Substitutions in a minibinder against an EAL domain-containing protein

The starting design was an 80-residue minibinder that laid two strands and a helix against an EAL domain-containing protein from the Enterobacter cloacae complex. Every structure and effect on binding described here came from computation, not experiment.

Target sequence: MSKAEQRHLHATLVRLKEAGWQIWLDDLTRELAEAFARLALPLDGVKIDRSALRERAPLAPFVQEVRAGIAQSILIEGIENSRDLARARTSGAQSGQGFLWPESRTDARVTL

Starting design: PFKVEVSEENFSINRLILIMNKKKVEIIVYDPAKNTTLRFEYEVEEDEDEDEDEKKEKRLELFLELLPEVLPFIFKNLIQ

In silico complex, binder last:
């Protein structure tokens, strides 16, 4: 994709947002983060894939990287236990999701 | 304060959701006012000779080719 095509895509996504749409990236992994940061799509939010909680690398620096280069609203997927929750709560992400909350399978929102 | 989100399907606004994983590239268009969900899906053909970084970049490139094809449809049919 040429630079002109990328600028056109970016502008079109901005028009979509101006029409009231939110743009979210789901399933973001550490491996893809640099590529999306380079693209600089006008994303509103990102859901970080559960693999980030399973890797030994610290979560907070990754969240900071994502916020700086990809999107301002960050949700951590795959929270299954209290250790996952503690990592997510101290990461700087705004929200989390996972099987720790049984209601996650019923499409209900829970505020802690 | 950190918040728990149980489900993303409880949207009150229109959303474009971009999904990229090991097997597919997917774009979901959700219009709650019209109770409409459109799904555009492209399965990724993997070359066993490619390493994981090459496969991931290929998925990204295919996604960027797909997205411009979807956006005109969204503007024509869902926003107008």
């Amino acid at each position: 994709m040429s630079k002109a095509e990328q600028r056109h895509l970016h502008a079109t996504l901005v028009r979509l947002k101006e029409a009231g749409w939110q743009i979210w990236l789901d399933d973001l992994t550490r491996e893809l983060a640099e590529a999306f940061a380079r693209l600089a799509l006008p994303l509103d939010g990102v859901k970080i894939d559960r693999s980030a909680l399973r890797e030994r690398a610290p979560l907070a620096p990754f969240v900071q990287e994502v916020r700086a280069g990809i999107a301002q609203s960050i949700l951590i997927e795959g929270i299954e236990n209290s250790r996952d929750l503690a990592r997510a709560r101290t990461s700087g992400a705004q929200s989390g999701q996972g099987f720790l909350w049984p209601e996650s399978r019923t499409d209900a929102r829970v505020t802690l | 304060p950190f918040k728990v989100e149980v489900s993303e399907e409880n949207f009150s606004i229109n959303r474009l959701i971009l999904i990229m994983n090991k097997k597919k590239v997917e774009i979901i268009v959700y219009d709650p006012a019209k109770n409409t969900t459109l799904r555009f899906e492209y399965e990724v053909e993997e070359d066993e000779d490619e390493d994981e970084d090459e496969k991931k970049e290929k998925r990204l490139e295919l996604f960027l080719e797909l997205l411009p094809e979807v956006l005109p449809f969204i503007f024509k049919n869902l926003i107008q």

The binder's first strand paired with the backbone of target Q94 and G96, and its second with target Q22, W24 and D26. Its helix covered a largely nonpolar surface including target L9, L13, L16 and W21. Each mutant was compared with the reference, the best design up to that point.

Carrying F2P, V4Y and L16I, the binder was predicted to bind the target less readily. Binder F2 had nestled among target L85, A88 and R89, V4 against target W101 and L112, and L16 against the target's own L16. Proline removed an aromatic ring, tyrosine added bulk and isoleucine moved a branch toward the backbone. The mutant could not be placed reliably, leaving the cause unresolved.

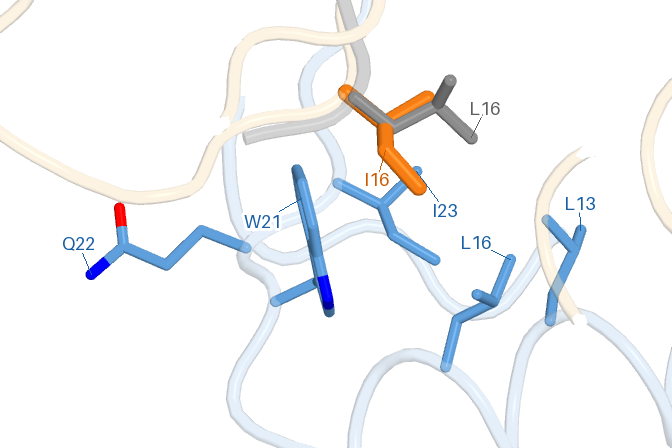
Binder L16I beside target L13, L16, W21 and I23, with the old side chain gray, the new one orange and target residues blue. Throughout, dashed lines are the polar contacts of just the one model drawn; the description keeps to bonds found in a majority of the models.

The pair R15E and L16F greatly underperformed the reference in predicted binding. Binder R15 had hydrogen-bonded to target Q22, while binder L16 paired with the backbone of target Q22 and W24. No dependable complex emerged; charge reversal, added bulk or both may have disturbed the second strand.

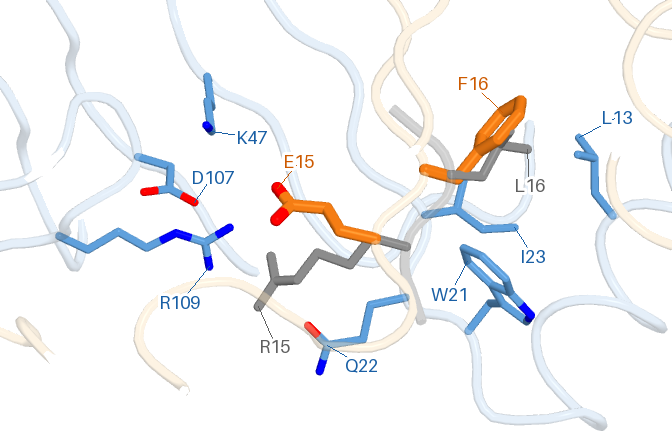
Binder L16F and R15E with target L13, W21, Q22, I23, K47, D107 and R109.

Following E5S and R15I, predicted binding was sharply reduced. Binder E5 had rested on target L75 and paired with target G96. Serine shortened that side chain, and isoleucine could not reproduce the hydrogen bond from binder R15 to target Q22. Either loss might have mattered, but the mutant's position was uncertain.

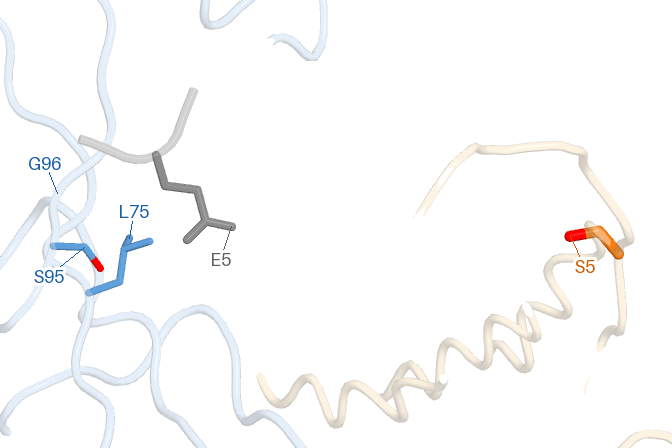
Binder E5S, superimposed on the earlier design's pose, near target L75, S95 and G96.

With I79V, the binder was predicted to bind far more readily, and this mutant became the reference. Binder I79, in the loop after the helix, had leaned on target A19 and W21, which the smaller valine only grazed. Elsewhere, binder L16 gained contact with target I23 and binder I17 with target D26, while binder V6 left target E103. The second strand may have seated better, but the local contacts did not explain so large a gain.

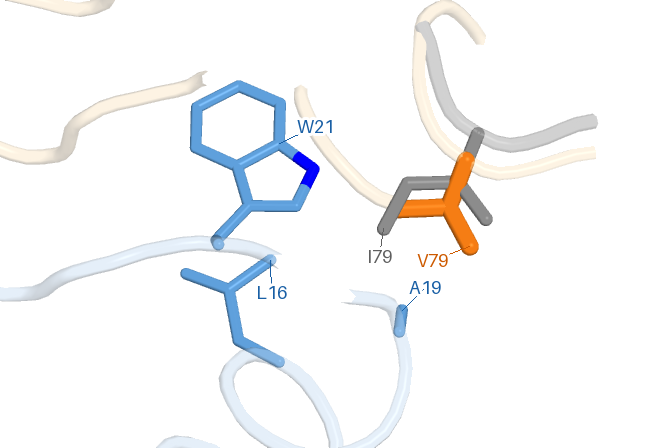
Binder I79V beside target L16, A19 and W21.

The pair I19K and Y42R outperformed the reference in predicted binding, and both were kept. On the second strand, binder I19 had only brushed target D26 and D27; lysine lay against D26 and formed a salt bridge with D27. Binder position 42 made no lasting target contact before or after. Charge complementarity was a plausible explanation, although the lysine was never tested alone.

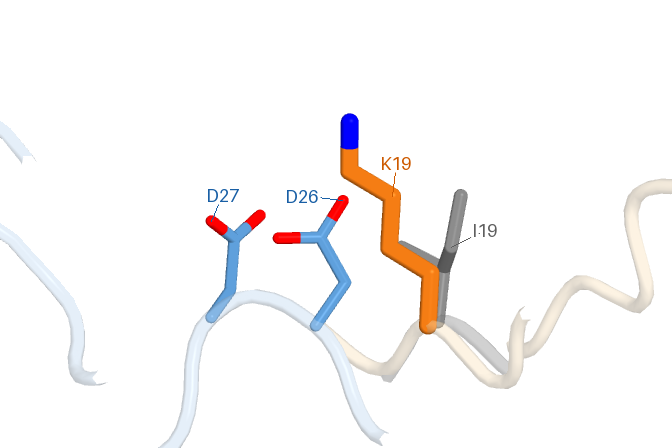
Binder I19K beside target D26 and D27.

After L18S, M20A and L67W, modelled binding fell steeply. Binder L18 had contacted target I23 and L25, binder M20 target F36, and binder L67 target L9. The substitutions stripped nonpolar surface from the strand and added bulk to the helix. No trustworthy arrangement was found, and their effects could not be separated.

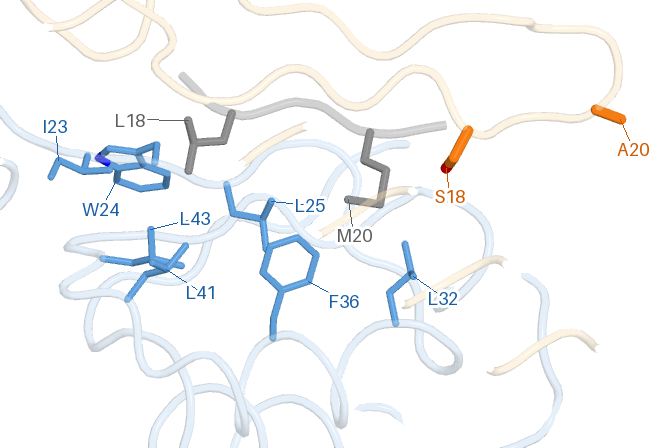
Binder L18S and M20A, overlaid on the earlier design's pose, near target I23, L25, L32 and F36.

Bearing N14S, the binder was expected to bind about as before, and the reference stood. Serine in this binder loop kept the backbone hydrogen bond to target Q22 and added contact with target W21. A bond made through the main chain probably did not require asparagine.

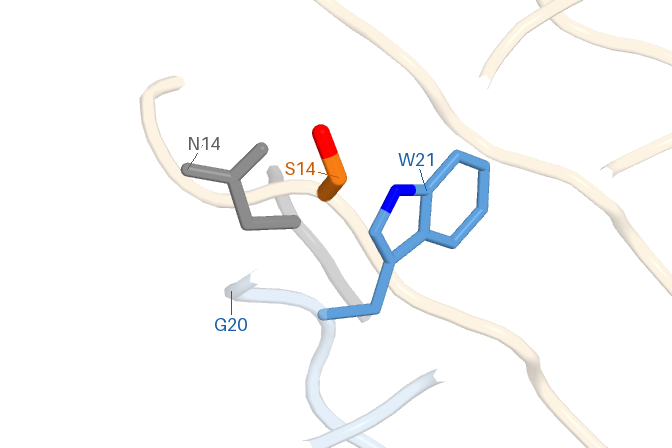
Binder N14S beside target G20 and W21.

The pair S7E and L78F roughly matched the reference in predicted binding and was not retained. Neither residue at binder loop position 7 engaged the target consistently. On the helix, phenylalanine met target W21 as leucine had, suggesting that either nonpolar side chain sufficed.

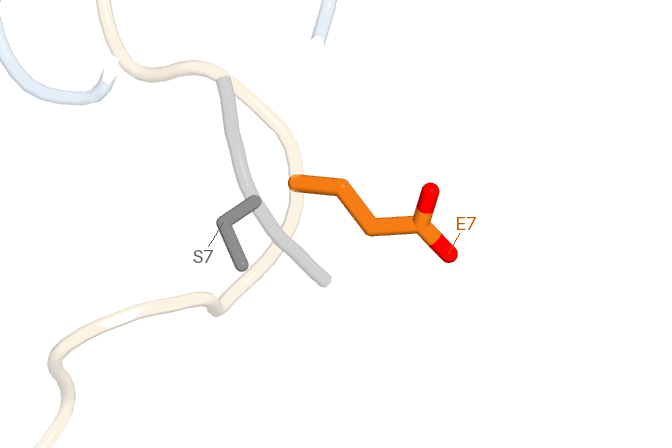
Binder S7E, with no target residue near enough to be drawn.

Following V29P, L67G and L71Y, computed binding was greatly reduced. Binder V29 had touched target W21, binder L67 target L9, and binder L71 target T12 and L13. Proline in a strand and glycine in a helix both tend to destabilize a fold, and tyrosine may have crowded its site. Without a reliable complex, these remained conjectures.

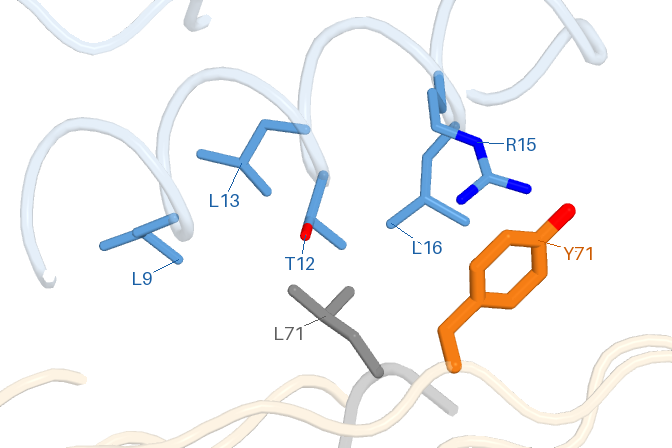
Binder L71Y among target L9, T12, L13, R15 and L16.

With L18H alone, the binder was predicted to bind much less readily. Binder L18 had paired with the backbone of target W24 and D26 while its side chain lay against target I23 and L25. The mutant had no well-defined placement. A polar ring probably suited this hydrophobic site poorly, consistent with the earlier loss in the mutant containing L18S.

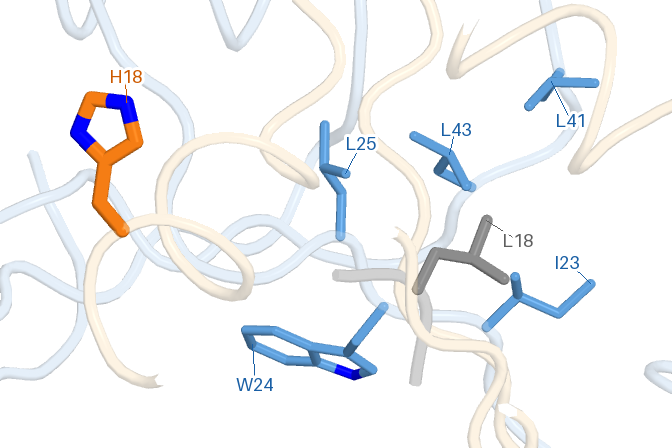
Binder L18H, laid onto the earlier design's pose, near target I23, W24, L25, L41 and L43.

The set K3S, I13V and M20V outperformed the reference in predicted binding and replaced it. Binder S3 kept the backbone pairing with target Q94 and G96 and added a hydrogen bond to target R109, which lysine's positive charge may have disfavored. Binder V13 gained contact with target Q22, and binder V20 reached target L32 as well as F36. Binder E5 also formed a salt bridge with target K47, and binder V6 a backbone bond with target S104. No single substitution could be credited.

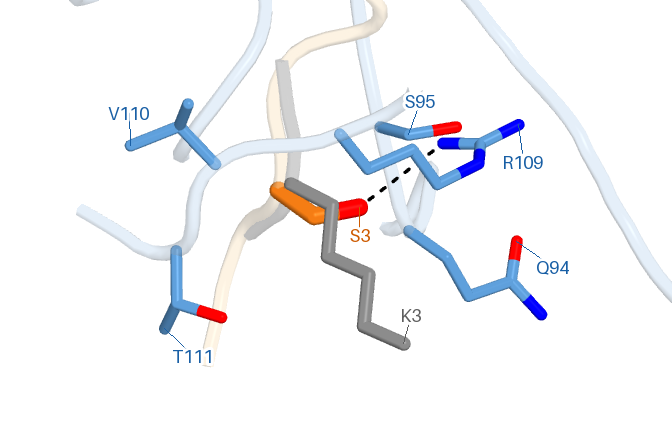
Binder K3S near target Q94, S95, R109, V110 and T111.

After V13T, predicted binding was essentially unaltered, so valine stayed. Both side chains touched target Q22 from the binder loop. Threonine has nearly the shape of valine, and its hydroxyl apparently made little difference beside this polar neighbor.

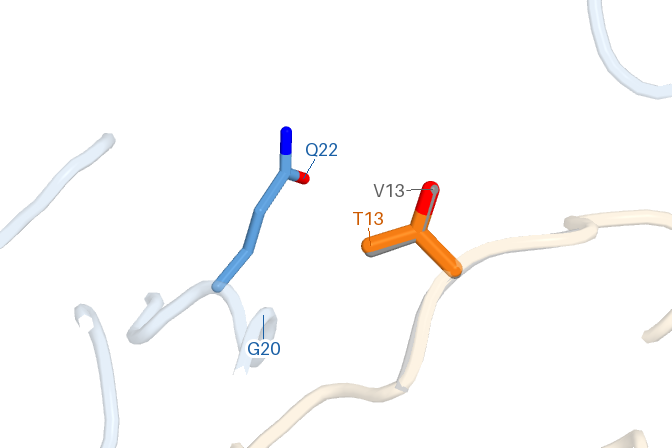
Binder V13T beside target G20 and Q22.

Carrying E8Q and L16F, the binder was predicted to bind far less readily. Binder E8 had only skimmed target E103, whereas Q8 made a backbone bond with target T106. Binder F16 kept its strand pairing and added target L13 to its contacts. However, binder S3, E5 and V6 lost their respective bonds to target R109, K47 and S104. The larger ring may have shifted the binder, since both mutants containing L16F fared badly, but neither isolated it.

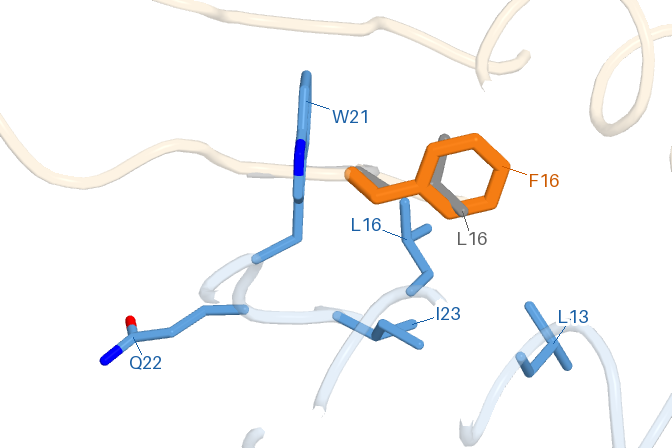
Binder L16F among target L13, L16, W21, Q22 and I23.

The set L18S, L71H and F75M fell far short of the reference in predicted binding. Serine again replaced the leucine facing target I23 and L25. On the helix, binder L71 had covered target T12 and L13, and binder F75 target T12, R15 and L16. No credible complex was obtained. Given the L18H result, the serine was a likely contributor.

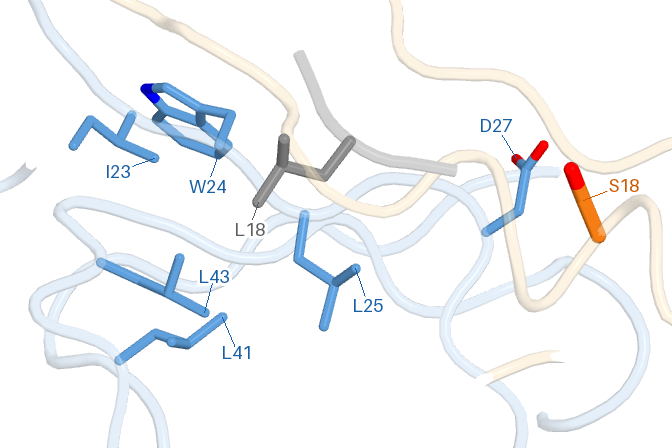
Binder L18S, superimposed on the earlier design's pose, near target I23, L25, L41 and L43.

With I74V, the binder was expected to bind much as before, and the substitution was not kept. Valine on the binder helix still reached target W21, so the extra carbon of isoleucine appeared dispensable.

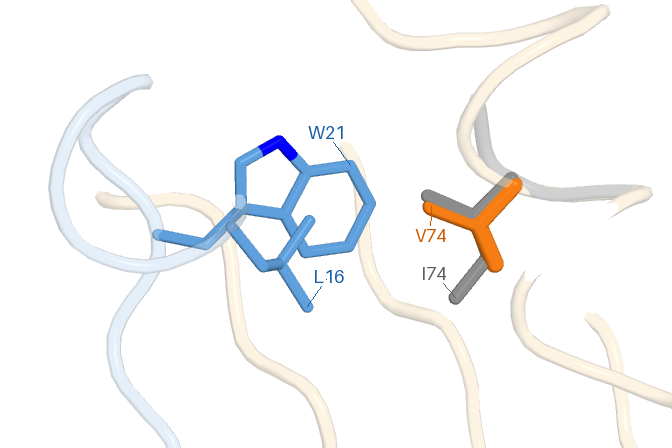
Binder I74V beside target L16 and W21.

L71T approximately matched the reference in modelled binding and was not adopted. Threonine retained contact with target T12 but lost target L13, while binder I74 picked up target L16, perhaps in compensation. This helix position thus tolerated a smaller, more polar residue.

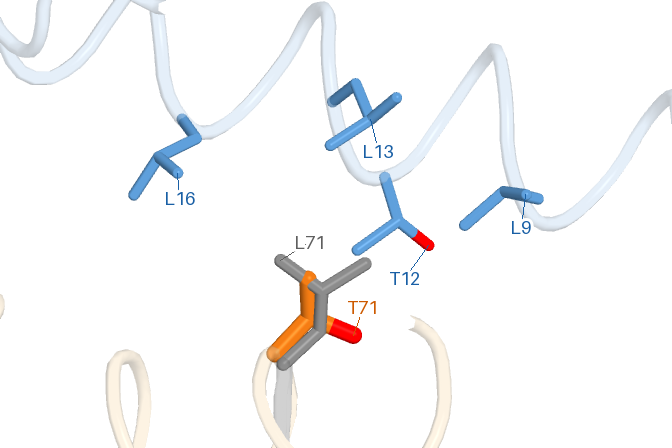
Binder L71T near target L9, T12, L13 and L16.

Following S3Q, predicted binding was about the same, and serine remained. Glutamine preserved the backbone pairing with target Q94 and G96 and traded the hydrogen bond to target R109 for one to target T111. Either neutral polar side chain seemed able to find a partner here.

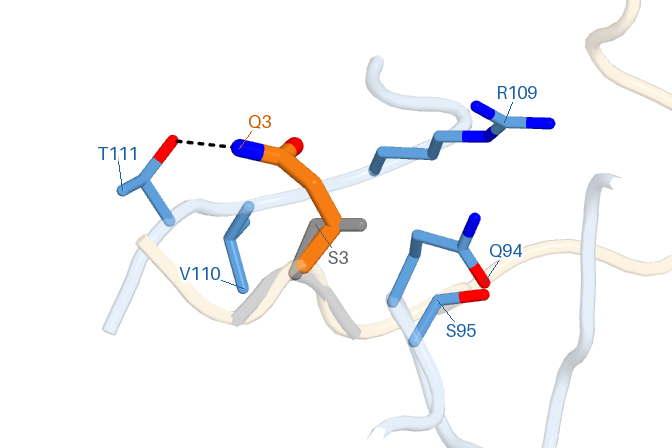
Binder S3Q near target Q94, R109 and T111.

Bearing L64I and F75Y, the binder was predicted to bind less readily. Binder I64 kept the contacts with target M1 and L39. Binder Y75 kept those of phenylalanine and also hydrogen-bonded to the backbone of target T12 and L16. Farther away, binder E5 lost its salt bridge to target K47, and binder V6 its backbone bond to target S104. These losses may have outweighed the new bonds, although neither substitution was tested separately.

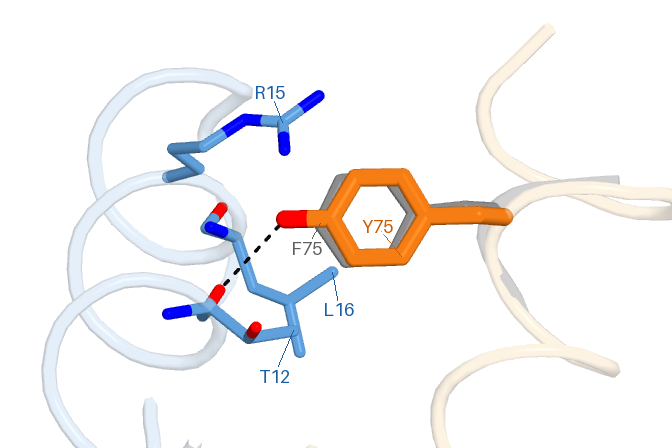
Binder F75Y beside target T12, R15 and L16.

The best design overall combined K3S, I13V, I19K, M20V, Y42R and I79V. Its interface was modelled with confidence, and its predicted binding was far better than that of the starting design.

Final design: PFSVEVSEENFSVNRLILKVNKKKVEIIVYDPAKNTTLRFEREVEEDEDEDEDEKKEKRLELFLELLPEVLPFIFKNLVQ

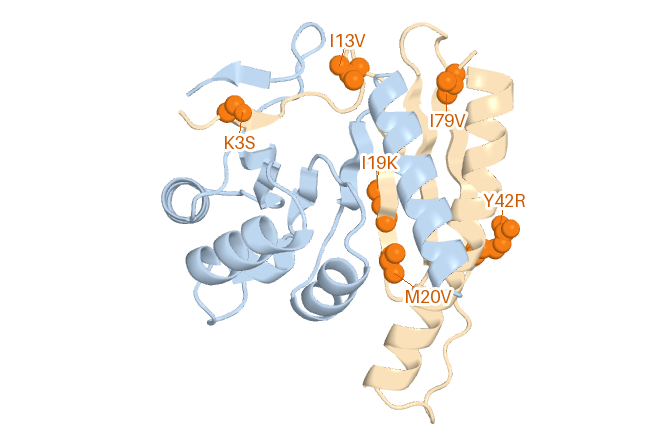
The whole final complex, with the target pale blue, the binder pale orange and side chains that differ from the start as orange spheres.

The predictions favored a binder that paired with two target strands, through binder positions 3 and 5 at target Q94 and G96, and positions 14, 16 and 18 at target Q22, W24 and D26. Leucine at binder 18, against target I23 and L25, was the clearest side-chain preference. Binder L16 and R15 also seemed worth keeping, as did F2, V4 and E5, although that evidence came from combined substitutions. Favored designs had a neutral polar residue at binder 3, lysine at 19 near target D26 and D27 (though its salt bridge was absent from the final model), and valine at 20 against target L32 and F36. Valine at binder 79 gave the only gain traceable to one substitution.

Along the binder helix, the favored designs presented nonpolar side chains at 60, 63, 64, 67 and 75, with some latitude at 71, 74 and 78, as at loop positions 13 and 14. The predictions argued against polar residues at binder 18 and, less certainly, against an aromatic ring at 16, proline or glycine within the contacting strands and helix, and new local contacts gained at the expense of the bonds around the first strand.